Q: What is the target, and where does the binder sit?

A: It is a DUF3168 domain-containing protein from Alphaproteobacteria, possibly just one domain of it. The site is made of β-strands with adjoining helix and loops. Every structure and outcome here is computed rather than measured.

Q: Here is the target sequence: MSAQVALRAALVKALRADADLTALTGGERVHDGAPRGGAHPFIELGPIVSRPLLSRAEEGEEHEAEILVHSRKEARGEVAALMAAAREAVLAGAGGFLDGHVLVNAGTLDERSERLADGRTWRGRLRLRLVSEPAD

And here is the starting minibinder, 63 residues long: MSEEEFREFPFVFFNRKGRRPVTVSVPVPVSLEDDPELRAAVAEALSEVQQEAYYLFKDLLEQ

Here is the predicted structure of the unmutated complex.
């Protein structure tokens, strides 16, 4: 299984397993890709871009992943809380074995939010950098 | 000087054996977030810091 496929599964699992995040969404609100007409708030796993790790003669890959959170509250408080909880869920829960791969580190690159064109939805975008190596 | 607000950017380093992660956080002034070019430069810097920190901690994490 490729490192990206394994990472995608691990990220969804970590987000779904986190109690604080589930409490904020009020249910099973984590999707791989945007749901058609789903309930708010919700979280979706966005694109993952993967490339070989360039430093040293390591057999690793680096991945940039986006996690998107959606809130229909009038103010930014809920989307901010969702982004923070999603970050913590991934940083706490995505480590370890990824079906033939090991996640060796993860970090945040960017957090931002914006009001969508519908005028009602806040979307938060969390960008992460993750590094995987083949399992020994 | 006025008091500056910082956003923490955490990096977590996972240990294959012990599964006891190490967290390092980089504080970045919130004022840098207003300019898209500065924000992109910060993201690139954070990526490089994460990579170098990994090599610094790698041996410790595997003991």
């Amino acid at each position: 299984m490729s490192a990206q496929v394994a990472l995608r599964a691990a990220l969804v699992k970590a987000l779904r397993a986190d109690a604080d995040l589930t409490a904020l969404t009020g249910g099973e609100r984590v999707h791989d890709g945007a749901p058609r007409g789903g309930a708010h708030p919700f979280i979706e796993l966005g694109p993952i871009v993967s490339r070989p790790l360039l430093s040293r003669a390591e057999e690793g890959e680096e991945h940039e992943a986006e996690i998107l959170v959606h809130s229909r509250k009038e103010a930014r408080g809920e989307v901010a809380a969702l982004m923070a909880a999603a970050r913590e869920a991934v940083l706490a829960g995505a480590g370890g074995f990824l079906d033939g791969h090991v996640l060796v580190n993860a970090g945040t690159l960017d957090e931002r939010s914006e009001r969508l064109a519908d005028g009602r939805t806040w979307r938060g975008r969390l960008r992460l950098r993750l590094v995987s190596e083949p399992a020994d | 000087m006025s008091e500056e607000e910082f956003r923490e950017f955490p990096f977590v380093f996972f240990n294959r054996k012990g599964r006891r992660p190490v967290t390092v956080s980089v504080p970045v002034p919130v004022s840098l977030e207003d300019d898209p070019e500065l924000r992109a430069a910060v993201a690139e810097a954070l990526s490089e810091v994460q990579q170098e920190a990994y090599y610094l901690f790698k041996d410790l994490l595997e003991q």

How do they meet?

A: The binder's first strand pairs with a target strand, with backbone hydrogen bonds from P10, V12 and F14 to target T108, A106 and V104. Its second helix lies across target L109, R129 and E133. Each round is compared with the reference, the best design so far.

Q: Round 1 makes F9T in the first strand and R16Y in the following loop. What happens?

A: The pair is predicted to bind worse. In the reference, F9 rests on target T108 and L109, while R16 forms salt bridges with target E133 and D136. Tyrosine cannot supply that charge, but the variant has no reliable placement, and neither substitution can be blamed alone.

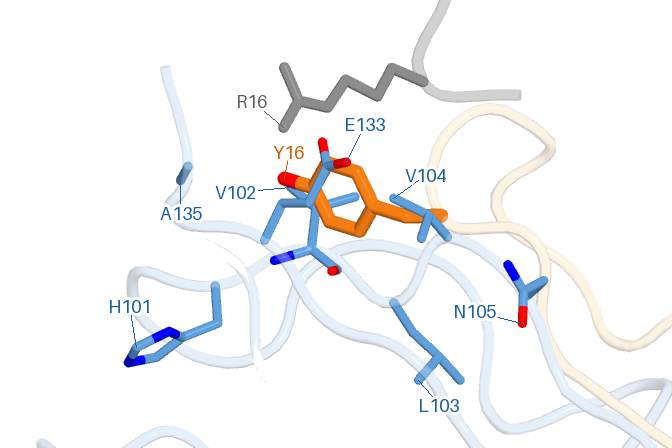
R16Y, overlaid on the earlier pose, with the old side chain gray, the new one orange and target residues including V102 and E133 blue. Dashes in these pictures mark polar contacts in a single prediction; the text follows the consensus of the predictions, so the two can differ.

Q: What about R20V, in a loop?

A: The modelled interaction gets weaker. Neither side chain keeps a steady hold on the target, yet the binder shifts, pulling F9 off target T108 and L109 and P10 off target R87. The local contacts do not explain why.

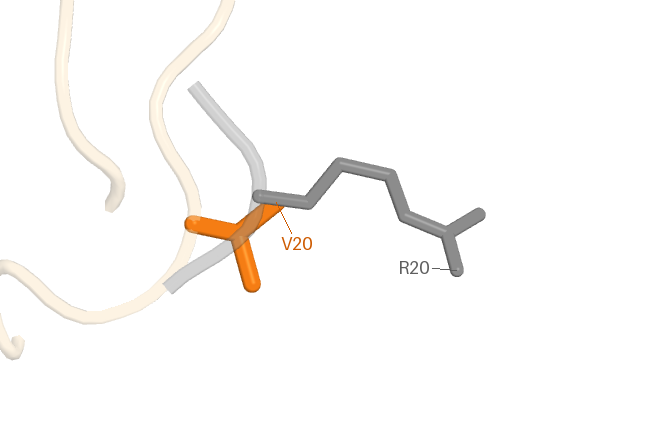
R20V, with no target residue near enough to show.

Q: And P10K in the first strand, with R39E in the second helix?

A: They are predicted to destabilize the complex greatly. P10 nestles against target R87 and L91, and R39 lies by target D110 and R112. No dependable pose emerges afterward. Lysine near R87 or glutamate near D110 might be repelled, though the effects cannot be separated.

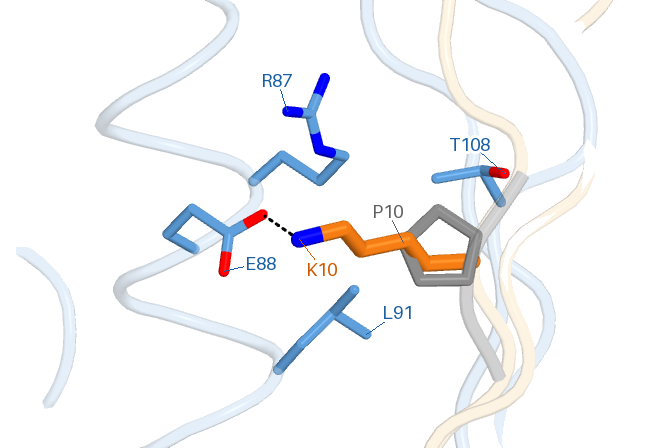
P10K beside target R87, L91 and T108.

Q: How does F14K fare in the first strand?

A: It is expected to be a weaker binder. The F14 ring covers target G95 and the stretch from L103 to A106. With lysine the placement becomes uncertain, plausibly because a flexible, charged chain replaces a broad nonpolar surface.

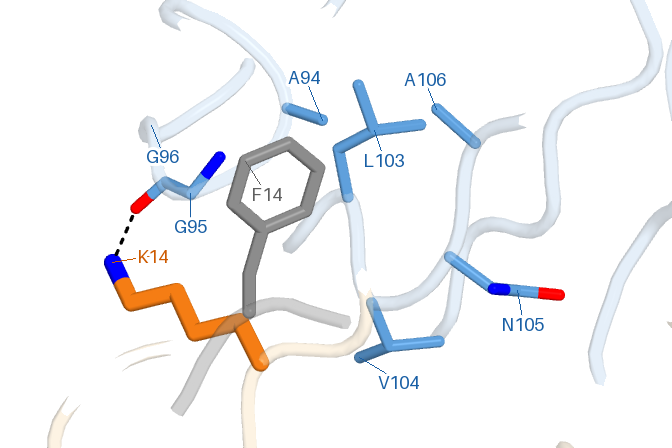
F14K near target G95, L103 and A106.

Q: Round 5 combines F14W with K58L in the second helix. What follows?

A: The variant is far inferior by the score, with no trustworthy pose. Tryptophan may crowd the space F14 fills, and leucine cannot make K58's salt bridges with target E58 and E133. Either could matter.

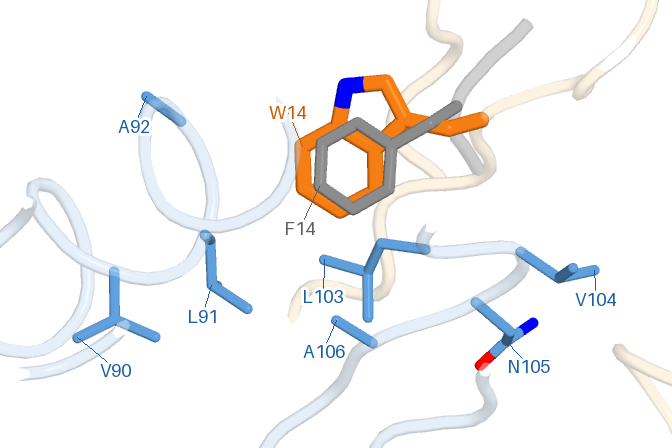
F14W among target L91, L103 and A106.

Q: What does V12I do in the first strand?

A: It is predicted to bind worse. Isoleucine keeps valine's contact with target L91 and its backbone bond to target A106, and adds packing against A106. However, binder R16 loses its links to target P134 and D136, so the extra bulk may subtly alter how the strand sits.

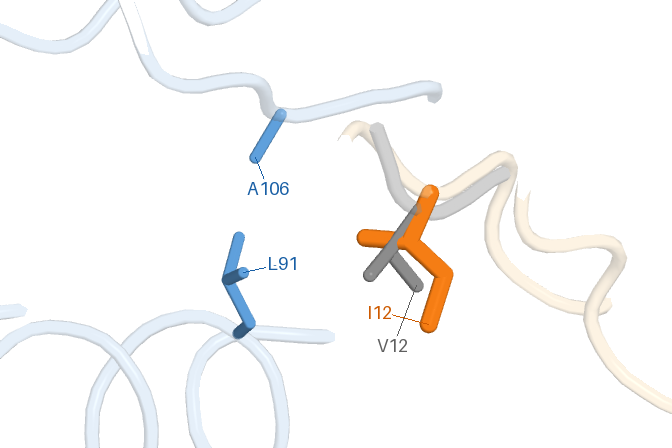
V12I against target L91 and A106.

Q: And V12F, with A43Y in the second helix?

A: The modelled interaction gets much weaker. V12 sits against target L91, while A43 only grazes target L109 and R127. Two aromatic rings may be too much for these spaces, but without a settled pose that remains an inference.

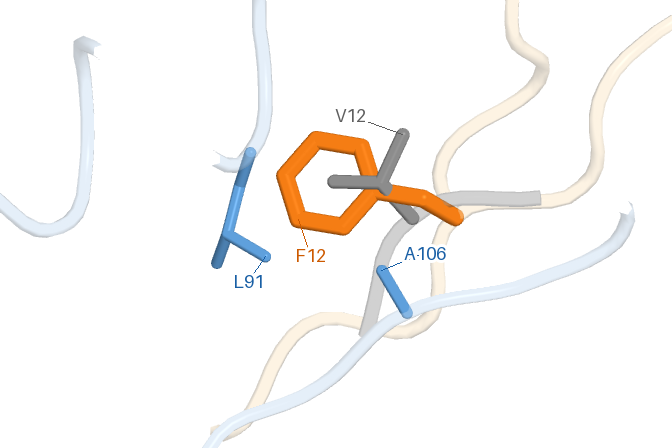
V12F beside target L91 and A106.

Q: Round 8 pairs R7K, in the first strand, with A43V. How does it compare?

A: It is inferior by the score. V43 packs against target L109, which alanine only brushes, while K7 loses arginine's faint touch on target E111. The strand's contacts also rearrange, with F9 leaving target T108 and L109 and P10 leaving target R87, which may outweigh the gain.

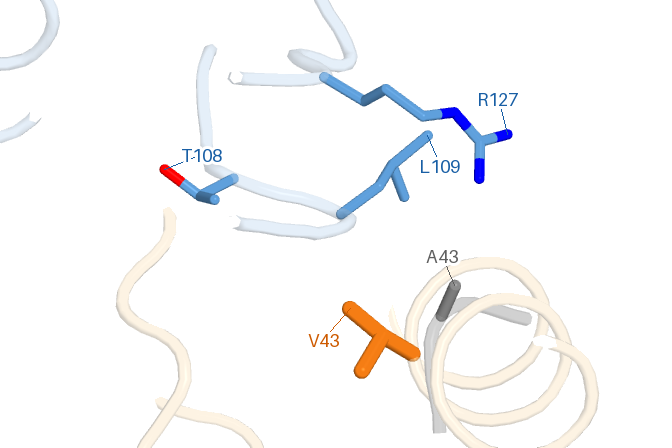
A43V near target T108, L109 and R127.

Q: What if R7K comes with A43S instead?

A: Predicted binding is about the same, so neither is kept. S43 hydrogen-bonds to target R127 and the backbone of target L109, and K7 to the backbone of target E111, without net benefit. Since both rounds share R7K, serine appears to suit position 43 better than valine.

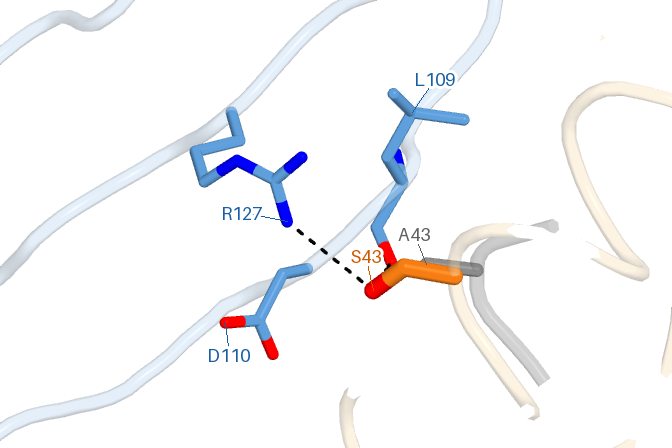
A43S near target L109, D110 and R127.

Q: What comes of L46Y, in the second helix?

A: It is predicted to destabilize the complex severely. L46 makes a nonpolar contact with target L109, and the tyrosine variant cannot be placed reliably. The larger ring and its hydroxyl probably fit that spot poorly.

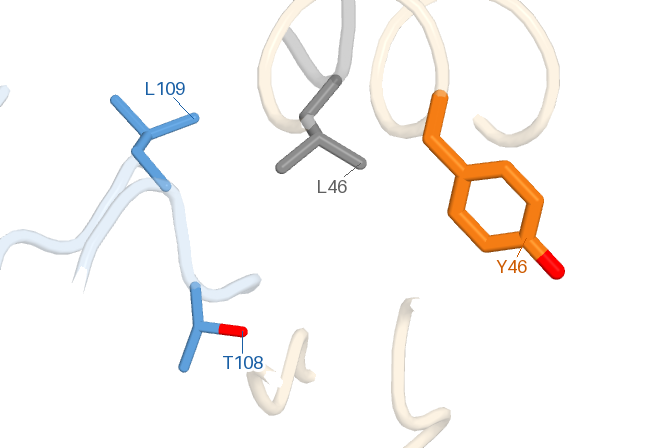
L46Y, overlaid on the earlier pose, beside target T108 and L109.

Q: Round 11 makes V12M and F14L together. What is the result?

A: This is expected to be a weaker binder. The strand slips along its partner: L14 takes the backbone bond to target A106 that V12 holds in the reference, and M12 meets target R87 instead of L91. Side-chain shape seems to help set the strand's register.

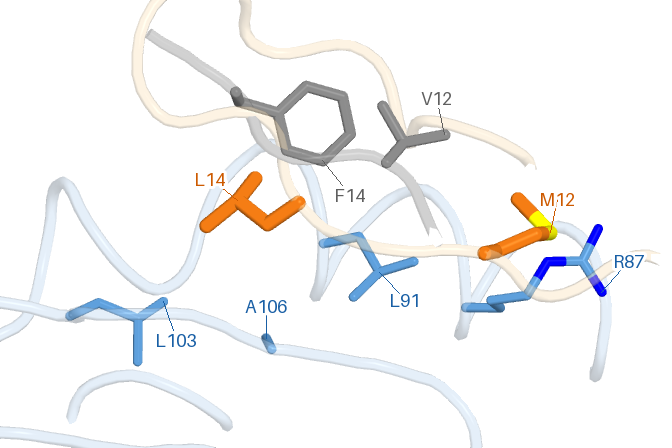
V12M and F14L by target R87, L91, L103 and A106, with the old binder overlaid on the new pose.

Q: How about R16Q with A43M?

A: The pair is predicted to bind far worse, and its position is unresolved. Glutamine lacks the charge that R16 offers target E133 and D136, while methionine may need more room than alanine has by target L109. Their shares of the loss are unknown.

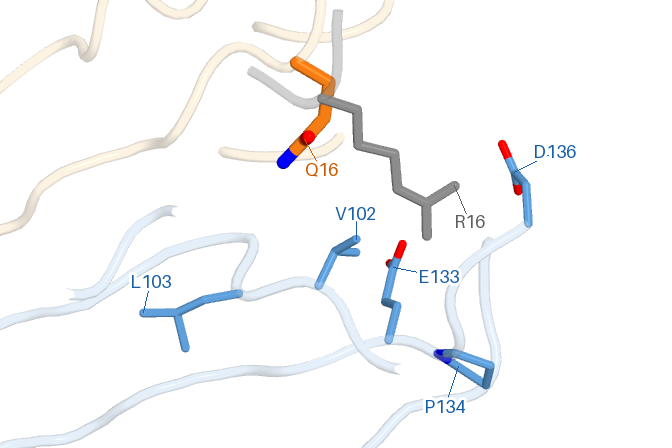
R16Q near target V102, E133 and D136.

Q: And F13S, in the first strand?

A: The modelled interaction gets weaker. F13 lies against target N105, whereas serine only skims target A106 and G107. The binder shifts and loses packing at F9 and P10, suggesting that the ring helps hold the strand in place.

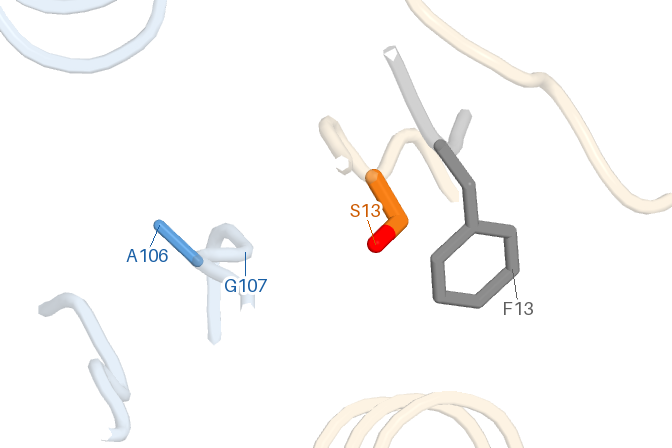
F13S by target A106 and G107, with the old binder overlaid on the new pose.

Q: Round 14 joins F14L to Q51Y in the second helix. What happens?

A: It is far inferior by the score, and no clear pose forms. Leucine offers less surface than F14 to the patch around target L103, and tyrosine may disrupt Q51's hydrogen bond to target R129. Neither effect is isolated.

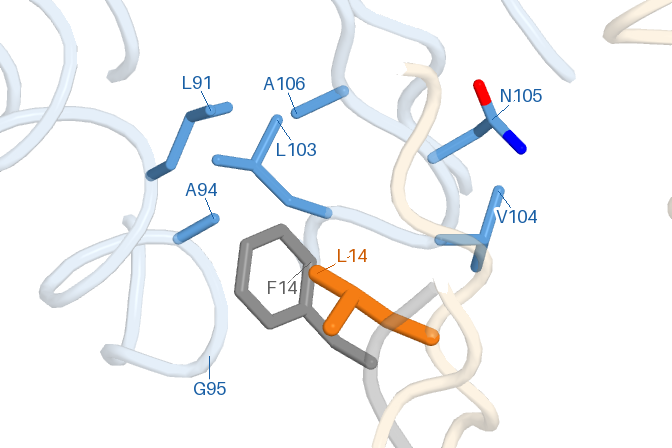
F14L among target G95, L103 and V104.

Q: What does F9N do?

A: It leaves predicted binding essentially unchanged and is not carried forward. Asparagine gives up the ring's contact with target L109, but still touches target T108 and hydrogen-bonds to its backbone. A polar contact can apparently compensate here.

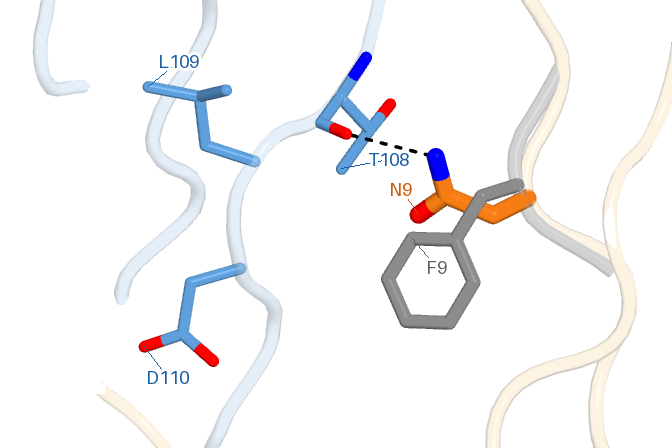
F9N beside target T108, L109 and D110.

Q: What about S25T in the second strand, with Y55E in the second helix?

A: The pair is predicted to bind better and becomes the reference. Binder position 25 has no lasting target contact before or after. Y55 hydrogen-bonds to target S55 and leans on target R56, while E55 only brushes them. A negative charge near R56 may help, but the contacts do not settle which substitution matters.

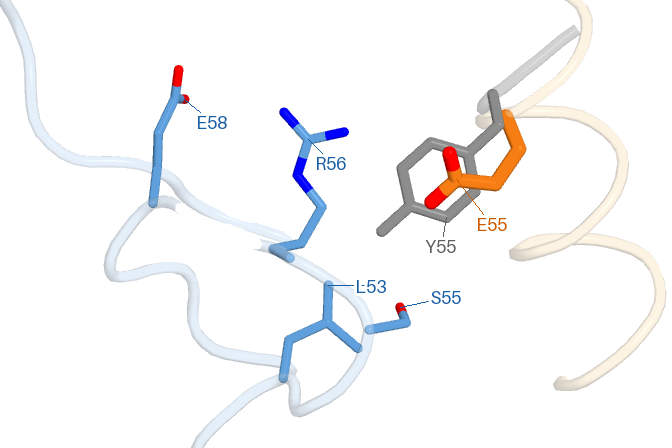
Y55E near target S55, R56 and E58.

Q: On that reference, how does V12L fare?

A: It is expected to be a much weaker binder. Valine fits against target L91, while the leucine variant finds no convincing pose. Leucine is larger and lacks the β-branching that favors strands. Isoleucine keeps that branching and still loses ground, so both size and shape probably count.

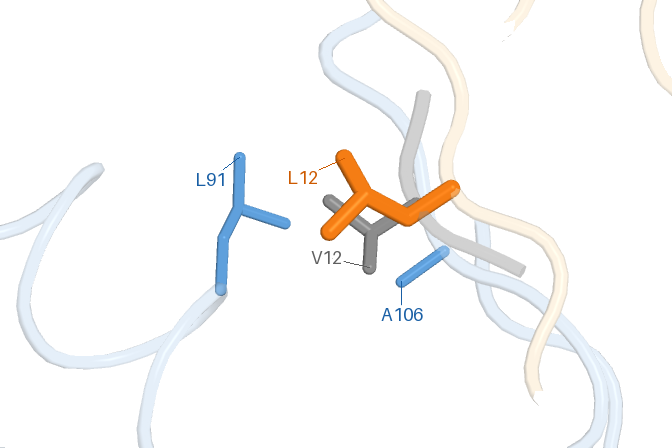
V12L next to target L91 and A106.

Q: And Q51D?

A: It is predicted to stabilize the complex and joins the reference. Q51 touches target L53 and hydrogen-bonds to target R129, and aspartate trades these for a salt bridge with R129. Binder Q50 also gains a hydrogen bond to that arginine as S47 loses one. Charge pairing is the likely benefit.

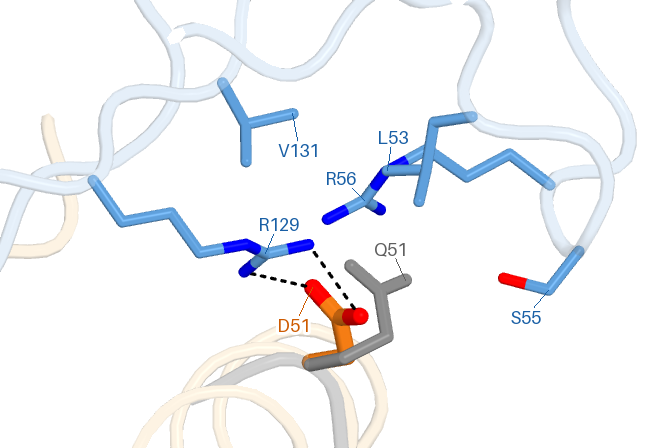
Q51D near target L53, R56 and R129.

Q: Round 19 makes F11M in the first strand and L56A in the second helix. How does it do?

A: It is superior by the score, and both are kept. M11 lies over target G107 as phenylalanine does, and binder position 56 stays without steady target contact. P10 gains packing against target T108. Flexible methionine might let the strand settle, but neither substitution is tested alone.

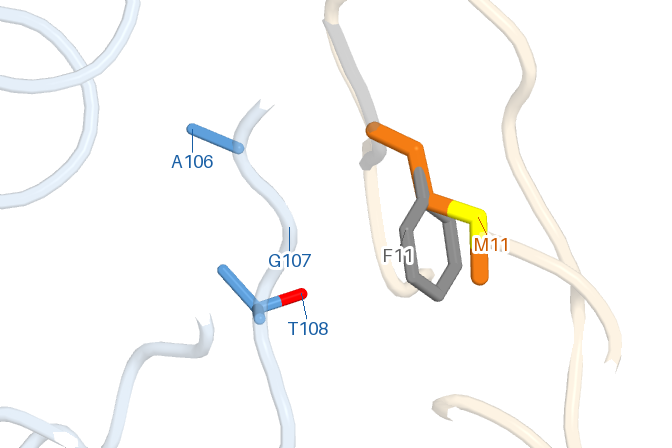
F11M over target A106, G107 and T108.

Q: Which design is best overall?

A: The one carrying F11M, S25T, Q51D, Y55E and L56A, which has a confidently modelled interface and is predicted to bind far better than the start. Its sequence is: MSEEEFREFPMVFFNRKGRRPVTVTVPVPVSLEDDPELRAAVAEALSEVQDEAYEAFKDLLEQ

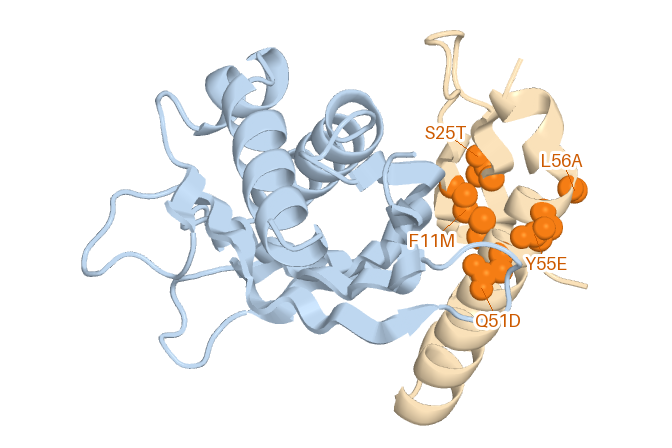
The final complex, with the target pale blue, the binder pale orange and the side chains that differ from the start as orange spheres.

Q: So what does this target want from a binder?

A: The predictions favor a strand paired in register with target V104 to T108. On the binder, that means a compact valine at 12 against target L91 and phenylalanines at 13 and 14, with proline retained at 10. Position 9 accepts phenylalanine or asparagine, and 11 accommodates methionine.

Along the binder's helix, they favor a small residue at 43, leucine at 46 against target L109, and acidic side chains facing the target's arginines. In the final model, D51 forms salt bridges with target R56 and R129, and E55 with R56. In the loop, positively charged R16 pairs with target E133.

They disfavor extra bulk at binder positions 12, 43 and 46 and replacing the rings at 13 and 14, although some of that evidence comes from paired substitutions. A new contact seems worth little if the strand moves out of place to make it.